# Antibody Fv variants against a sensory rhodopsin transducer

The target was the sensory rhodopsin transducer from Eubacteriales.

Target sequence: MDYGNKVWIFPDAELPPEGVNTIAGHESVIITNVGRKDAHVKITLFYTDKEPFCDLEVKVNAQRVRCLRTNETMDFGKHTAVFGQQYSIMLESDVPIIAQYGRAEPRTVAFYTTPGYACE

Starting Fv, with heavy (HC) and light (LC) chains each numbered sequentially: VH: EVQLQQSGTVLARPGASVKMSCKASGYTFTDYRIHWVKQRPGQGLEWIGTINPRYDDESYNQKFKGKAKLTAVTSASTAYMEVSSLTNEDSAVYYCTRRPYYSYHGMDYWGQGTSVTVSS VL: DVLMTQTPLSLPVSLGDQASISCRSSQSLLPGDGYNRLEWYLQKPGQSPKLLIYKASNRASGVPDRFSGSGSGTDFTLKISRVEAEDLGVYYCFQYYDTPTFGGGTKLEIK

A model of the two together, with the target as the first chain:
Amino acid sequence: MDYGNKVWIFPDAELPPEGVNTIAGHESVIITNVGRKDAHVKITLFYTDKEPFCDLEVKVNAQRVRCLRTNETMDFGKHTAVFGQQYSIMLESDVPIIAQYGRAEPRTVAFYTTPGYACE
Amino acid sequence: EVQLQQSGTVLARPGASVKMSCKASGYTFTDYRIHWVKQRPGQGLEWIGTINPRYDDESYNQKFKGKAKLTAVTSASTAYMEVSSLTNEDSAVYYCTRRPYYSYHGMDYWGQGTSVTVSS
Amino acid sequence: DVLMTQTPLSLPVSLGDQASISCRSSQSLLPGDGYNRLEWYLQKPGQSPKLLIYKASNRASGVPDRFSGSGSGTDFTLKISRVEAEDLGVYYCFQYYDTPTFGGGTKLEIK
Repeated sequence: MDYGNKVWIFPDAELPPEGVNTIAGHESVIITNVGRKDAHVKITLFYTDKEPFCDLEVKVNAQRVRCLRTNETMDFGKHTAVFGQQYSIMLESDVPIIAQYGRAEPRTVAFYTTPGYACE
Repeated sequence: EVQLQQSGTVLARPGASVKMSCKASGYTFTDYRIHWVKQRPGQGLEWIGTINPRYDDESYNQKFKGKAKLTAVTSASTAYMEVSSLTNEDSAVYYCTRRPYYSYHGMDYWGQGTSVTVSS
Repeated sequence: DVLMTQTPLSLPVSLGDQASISCRSSQSLLPGDGYNRLEWYLQKPGQSPKLLIYKASNRASGVPDRFSGSGSGTDFTLKISRVEAEDLGVYYCFQYYDTPTFGGGTKLEIK
């Protein structure tokens, strides 16, 4: 049995404001690599009003978990999320991974996570 | 009370390695990244790298890749830095400090520093 | 890498004077979330650095209101309205927009 998928899509991404709570508003993409080989993951961002951006790559070591913050330049380079901008995130990995999107939304004191849409 | 207690002074020979520790107390260790900073005598501050003990996530200043290795043991609330192939240029005080993962506040607590002297 | 240029290198003052320290980055520190990745630290003689300002203009807990930070993007300023003896030491700006780097430091000292 192969665990995970090579392609994941999170259709509904948007960076929330910082807010006033002790945990600031944020987004995260959490990637678990259950395999024995390092994962090399390409990230594509889709927007409502401009061409996709596809020049991001990250590594997730074998048998490890990594969390990417969409407003951290060390995770998303020059294409960090813009406050209030609707977009989607696609992950393309050279080995199967398991991925989850999370958002801490301080305007409603809500925190939620969702699995992505997994593809071959 | 938040504390970052660093290991004691090291006298080392060229070519050796040193592994120093940074023991955290008074807060949830996995809610903060640990950053390491070098300061040579009479010189300014130089960022070495960071580790997030919650996730498999470490980053280095390019100057220190292969020179410094960061690890953390969450059950002991302790971060470590190993500096290898020591030369006189590695003689410095090395600080650990924390940065919150879930807010935009800066490096609010620092260890007292570990002094390393490399001599023939 | 983002280069951080601090001026002046040394700032002699009399107690009670206003002090102003400049920090310039080689690229903007303001990403799309609207929060400048710029901080100010003070290192007093024989001590570890201490956080003064985060997000360019927010005072850290316990920092007196005589310290203020301003600026955005590439040009940032730290001001001390009335210098006290405990303010003496070396001030560093720090960016974490990209691979983190410190400025070269500004030594605040008595004339």

All structures and binding effects were predicted from modelled interfaces, not measured.

## 1. LC Tyr35→Arg

With LC Tyr35→Arg, the binder was predicted to bind better. In CDR-L1, the tyrosine had rested against target loop residue Glu18 and hydrogen-bonded to its backbone. Arginine kept the packing and exchanged the hydrogen bond for a salt bridge, suggesting that this acidic site suited a positive partner. The variant became the incumbent.

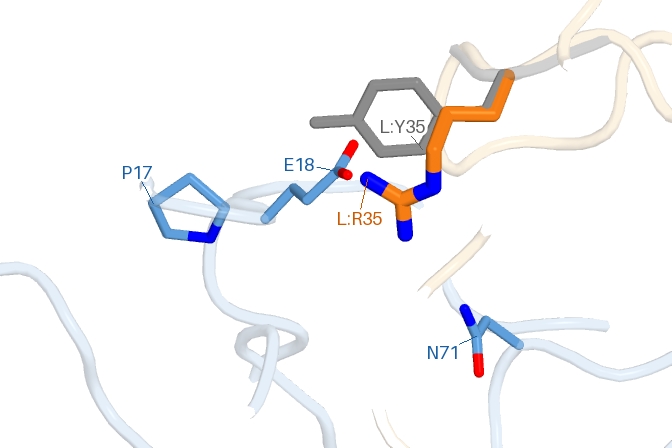
LC Tyr35→Arg near target Pro17, Glu18 and Asn71, with the old side chain gray, the new one orange and target residues blue. Dashes in these pictures mark polar contacts in a single prediction; a bond that most other predictions lack is treated as absent in the text.

## 2. HC Ser103→Gly

The HC Ser103→Gly variant performed worse than the incumbent in the model and was dropped. This CDR-H3 serine had only grazed target Thr22 and Ala24, and glycine made no lasting contact. The pose shifted, and HC Asp56 lost its contacts with target Arg64 and Val65. Added loop flexibility may have been responsible.

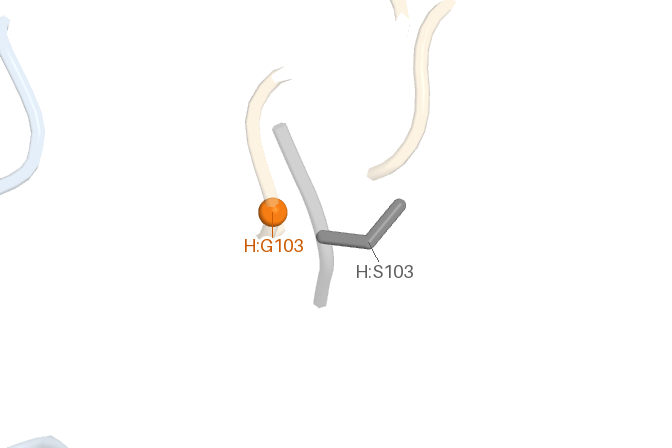
HC Ser103→Gly, with the old binder laid onto the new pose and no target residue close enough to draw.

## 3. HC Asp56→Glu and Tyr101→Arg

With HC Asp56→Glu and Tyr101→Arg, the predicted grip was about as tight as before. In CDR-H2, Asp56 had hydrogen-bonded to target Asn61, lain against Arg64 and paired backbones with Val65. Glutamate replaced these contacts with a salt bridge to Arg64. In CDR-H3, arginine gave up the tyrosine's packing and backbone hydrogen bond with target Arg69. The pose shifted and HC Tyr102 lost its contacts, while new packing formed at target Met74. Gains and losses may have cancelled, and the incumbent stayed.

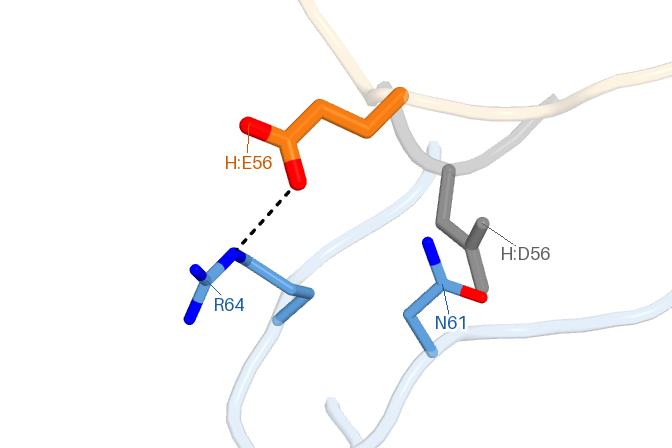
HC Asp56→Glu near target Asn61 and Arg64, with the old binder laid onto the new pose.

## 4. LC Gly32→Asp and Tyr97→Asn

The computed binding call for LC Gly32→Asp with Tyr97→Asn was a loss. The backbone hydrogen bond of position 32 moved from target Phe83 to Lys78. In CDR-L3, the small asparagine only brushed target Thr73, where tyrosine had packed and made a backbone hydrogen bond. LC Asp33 also let go of target Asn71. Either swap could have been responsible, and neither was kept.

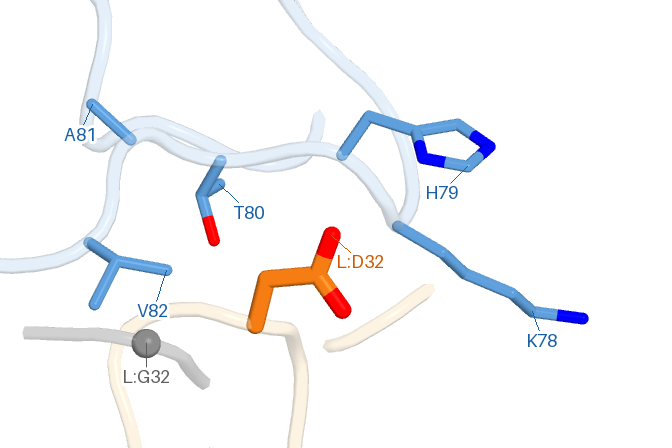
LC Gly32→Asp beside target Lys78, His79, Thr80, Ala81 and Val82.

## 5. HC Tyr101→Arg and Tyr102→Phe, LC Asp33→Glu and Tyr97→Asp

For HC Tyr101→Arg and Tyr102→Phe with LC Asp33→Glu and Tyr97→Asp, the modelled interface bound worse. HC Arg101 kept the backbone hydrogen bond to target Arg69 but put like charges together, whereas HC Phe102 preserved the tyrosine's contacts. LC Glu33 and Asp97 kept their hydrogen bonds to target Asn71 and Thr73, respectively, but lost their packing. Repulsion and a looser fit were both plausible causes, and the set was discarded.

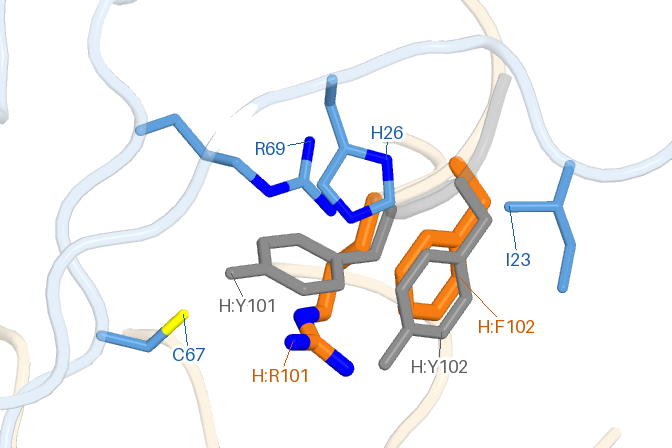
HC Tyr102→Phe and Tyr101→Arg near target Ile23, His26, Cys67 and Arg69.

## 6. LC Lys55→Ile

LC Lys55→Ile was predicted to reduce affinity relative to the incumbent. The CDR-L2 lysine had formed a salt bridge with target Glu18, which the uncharged isoleucine hardly reached. Losing that charge pair probably explained the decline, and lysine was retained.

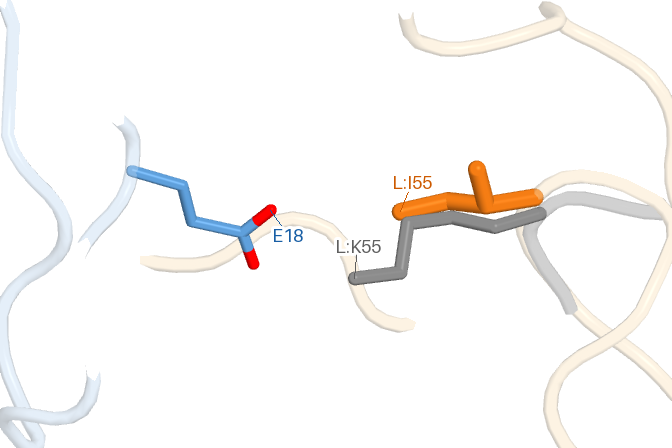
LC Lys55→Ile beside target Glu18.

## 7. LC Arg37→Lys

With LC Arg37→Lys, the binder ended up binding worse in the model. The CDR-L1 arginine had hydrogen-bonded to the backbone of target Asn71, while lysine made only glancing contact. Because the charge was unchanged, arginine's reach and hydrogen-bonding geometry seemed to matter. The swap was dropped.

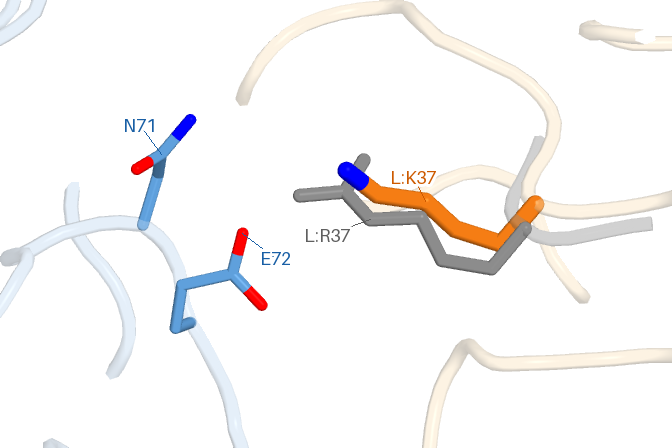
LC Arg37→Lys near target Asn71 and Glu72.

## 8. HC Asp56→Asn and Tyr104→Asp

The variant with HC Asp56→Asn and Tyr104→Asp was predicted to perform far worse than the incumbent. Asparagine held none of the aspartate's contacts. In CDR-H3, Tyr104 had lain against target Glu18 and Ala24 and hydrogen-bonded to Asn71 and the Gly25 backbone. Its short, acidic replacement merely skimmed the likewise acidic Glu18. The two losses could not be weighed separately, and both swaps were discarded.

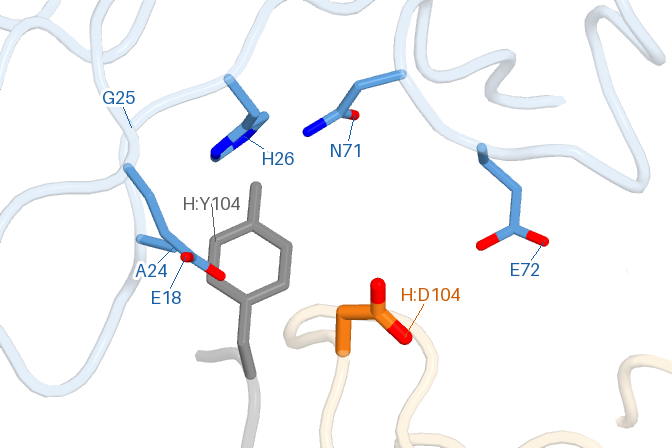
HC Tyr104→Asp among target Glu18, Ala24, Gly25, His26, Asn71 and Glu72.

## 9. LC Pro31→Ala and Tyr97→Trp

With LC Pro31→Ala and Tyr97→Trp, the predicted grip was tighter than before. Position 31 in CDR-L1 remained marginal to the interface. Tryptophan kept the contacts with target Thr73, extended the packing to Gly77 and Lys78, and added a backbone hydrogen bond with Met74, although LC Arg35 lost hold of target Glu18. The larger ring was the likelier contributor, but it was not tested alone. Both swaps entered the incumbent.

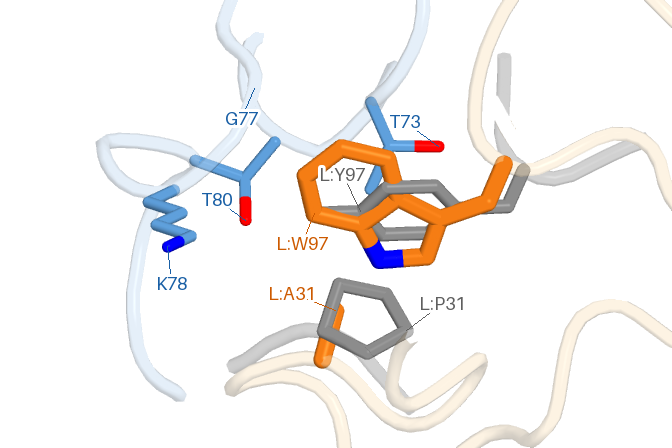
LC Tyr97→Trp and Pro31→Ala near target Thr73, Gly77, Lys78 and Thr80.

## 10. HC Asp31→Asn, Glu58→Asp and Tyr101→Phe, LC Gly32→Asn

For HC Asp31→Asn, Glu58→Asp and Tyr101→Phe with LC Gly32→Asn, the computed binding call was a gain. HC positions 31 and 58 made no persistent contact before or after. HC Phe101 kept the contacts with target Arg69 and also packed against Cys67. LC Asn32, whose amide can donate hydrogen bonds, retained the backbone pairing with target Phe83, bonded to the Lys78 and Thr80 backbones and rested against Val82. The salt bridge between LC Arg35 and target Glu18 returned. No single swap could be credited, and all four were carried forward.

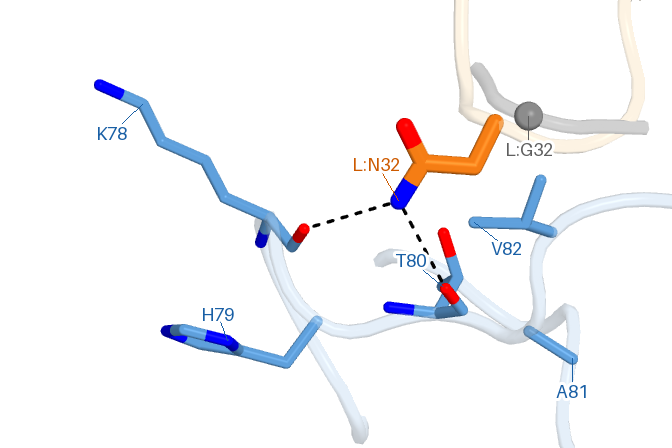
LC Gly32→Asn beside target Lys78, His79, Thr80, Ala81 and Val82.

## 11. HC Tyr55→Asp, LC Asn32→Phe, Arg35→His and Pro100→Phe

For HC Tyr55→Asp with LC Asn32→Phe, Arg35→His and Pro100→Phe, the interface was predicted to bind far worse. In CDR-H2, Tyr55 had covered target strand residues Ile30, Val65 and Cys67. LC Asn32 and Arg35 had supplied polar contacts, and LC Pro100 in CDR-L3 had rested against target Met74. The variant could not be placed reliably on the target, so no new contacts could explain the result. It was discarded.

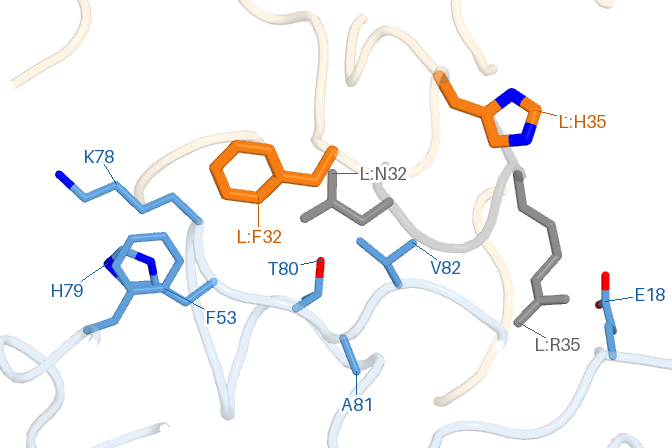
LC Asn32→Phe and Arg35→His with target Glu18, Phe53 and Lys78 through Val82.

## 12. HC Tyr55→Lys

HC Tyr55→Lys was predicted to reduce affinity sharply. Lysine still lay against target Val65 and Cys67 but lost Ile30, and neighbouring HC Asp56 lost its hydrogen bonds to target Asn61 and Val65. A flexible, charged chain apparently could not replace the ring on this nonpolar patch. The incumbent stayed.

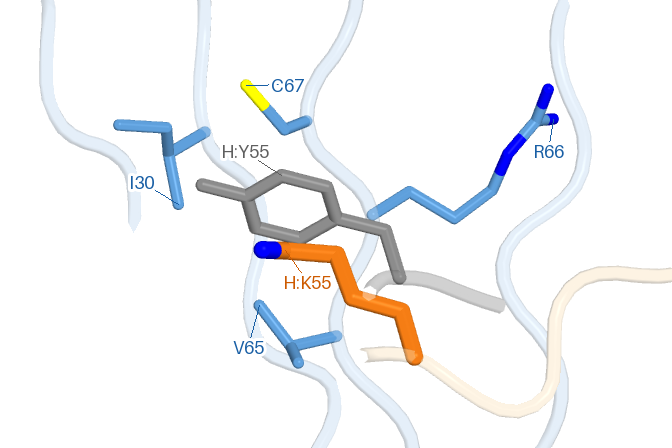
HC Tyr55→Lys near target Ile30, Val65, Arg66 and Cys67.

## 13. HC Asp56→Gln

With HC Asp56→Gln, the binder was expected to bind far worse. Glutamine sustained none of the contacts with target Asn61, Arg64 and Val65. The similarly sized glutamate had been tolerated in variant 3, albeit with another swap and a shifted pose, which pointed to a need for negative charge beside Arg64. Aspartate was retained.

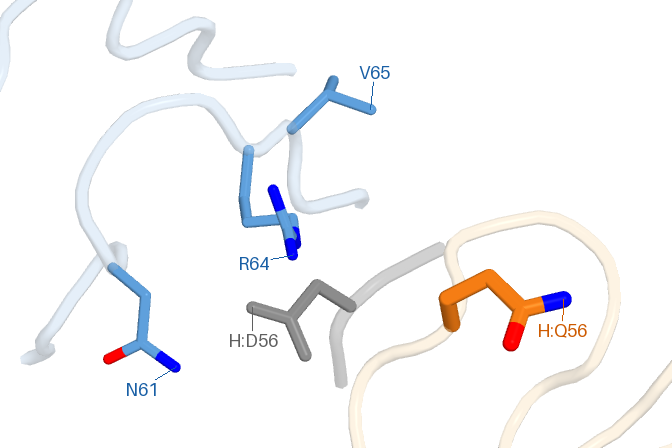
HC Asp56→Gln near target Asn61, Arg64 and Val65.

## 14. HC Asp56→Met

The HC Asp56→Met variant performed far worse than the incumbent in the model and was dropped. The nonpolar methionine found no stable contact in place of the aspartate's, and LC Asn32 and Trp97 each lost part of their hold. This again suggested that the polar site at target Asn61 and Arg64 favored a carboxylate.

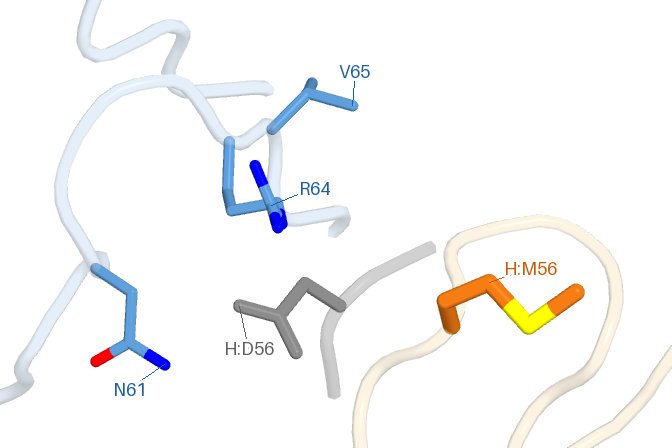
HC Asp56→Met near target Asn61, Arg64 and Val65.

## 15. HC Tyr55→Leu

The HC Tyr55→Leu variant's predicted grip was far looser than the incumbent's. Leucine packed against target Val65 and Arg66 but left Ile30 and Cys67, and HC Asp56 again lost its hydrogen bonds. Hydrophobicity alone seemed insufficient, perhaps because the broad ring both reached Ile30 and positioned its neighbour. Tyrosine was retained.

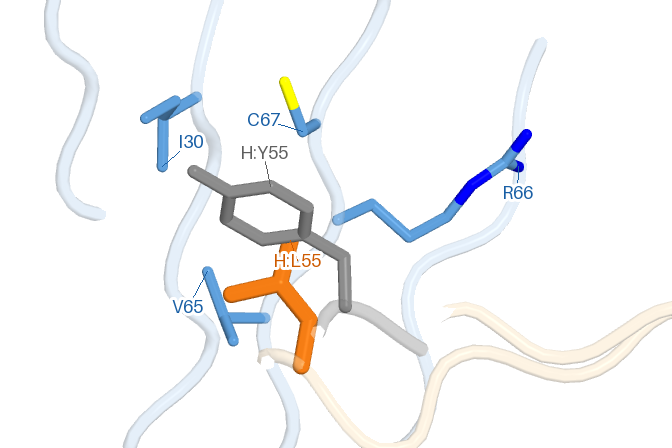
HC Tyr55→Leu near target Ile30, Val65, Arg66 and Cys67.

## Final design and target preferences

Variant 10 was the best overall, with a confidently modelled interface and far better predicted binding than the start. It carried HC Asp31→Asn, Glu58→Asp and Tyr101→Phe, and LC Pro31→Ala, Gly32→Asn, Tyr35→Arg and Tyr97→Trp.

Final Fv: VH: EVQLQQSGTVLARPGASVKMSCKASGYTFTNYRIHWVKQRPGQGLEWIGTINPRYDDDSYNQKFKGKAKLTAVTSASTAYMEVSSLTNEDSAVYYCTRRPFYSYHGMDYWGQGTSVTVSS VL: DVLMTQTPLSLPVSLGDQASISCRSSQSLLANDGRNRLEWYLQKPGQSPKLLIYKASNRASGVPDRFSGSGSGTDFTLKISRVEAEDLGVYYCFQYWDTPTFGGGTKLEIK

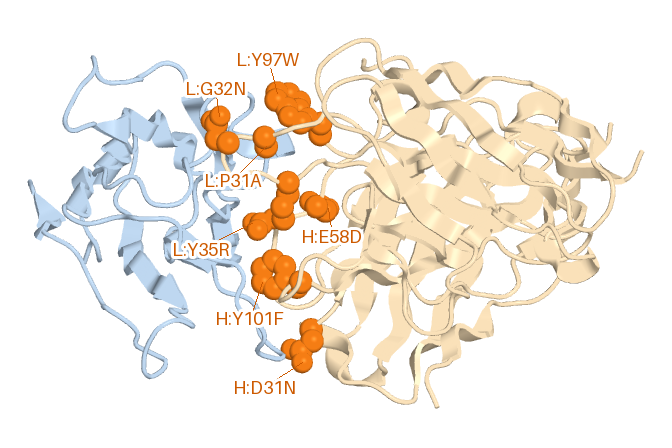
The final complex, with the target pale blue, the binder pale orange and side chains that differ from the start as orange spheres.

The predictions favored tyrosine at HC 55 over target Ile30, Val65 and Cys67, with an acid at HC 56 beside target Asn61 and Arg64. They also favored positive side chains at LC 35 and 55 facing target Glu18, and arginine at LC 37 for the target Asn71 backbone. Evidence from combined swaps supported tryptophan at LC 97 against target Thr73, Gly77 and Lys78, asparagine at LC 32 along the target's Lys78–Phe83 loop, and aromatic rings at HC 101 and 104 against target Arg69 and Glu18, respectively.

The predictions argued most strongly against removing the ring at HC 55 or the charge at HC 56. Glycine at HC 103, lysine at LC 37 and isoleucine at LC 55 were also disfavored, as were, less certainly, small polar residues at LC 97 and aspartate at HC 104.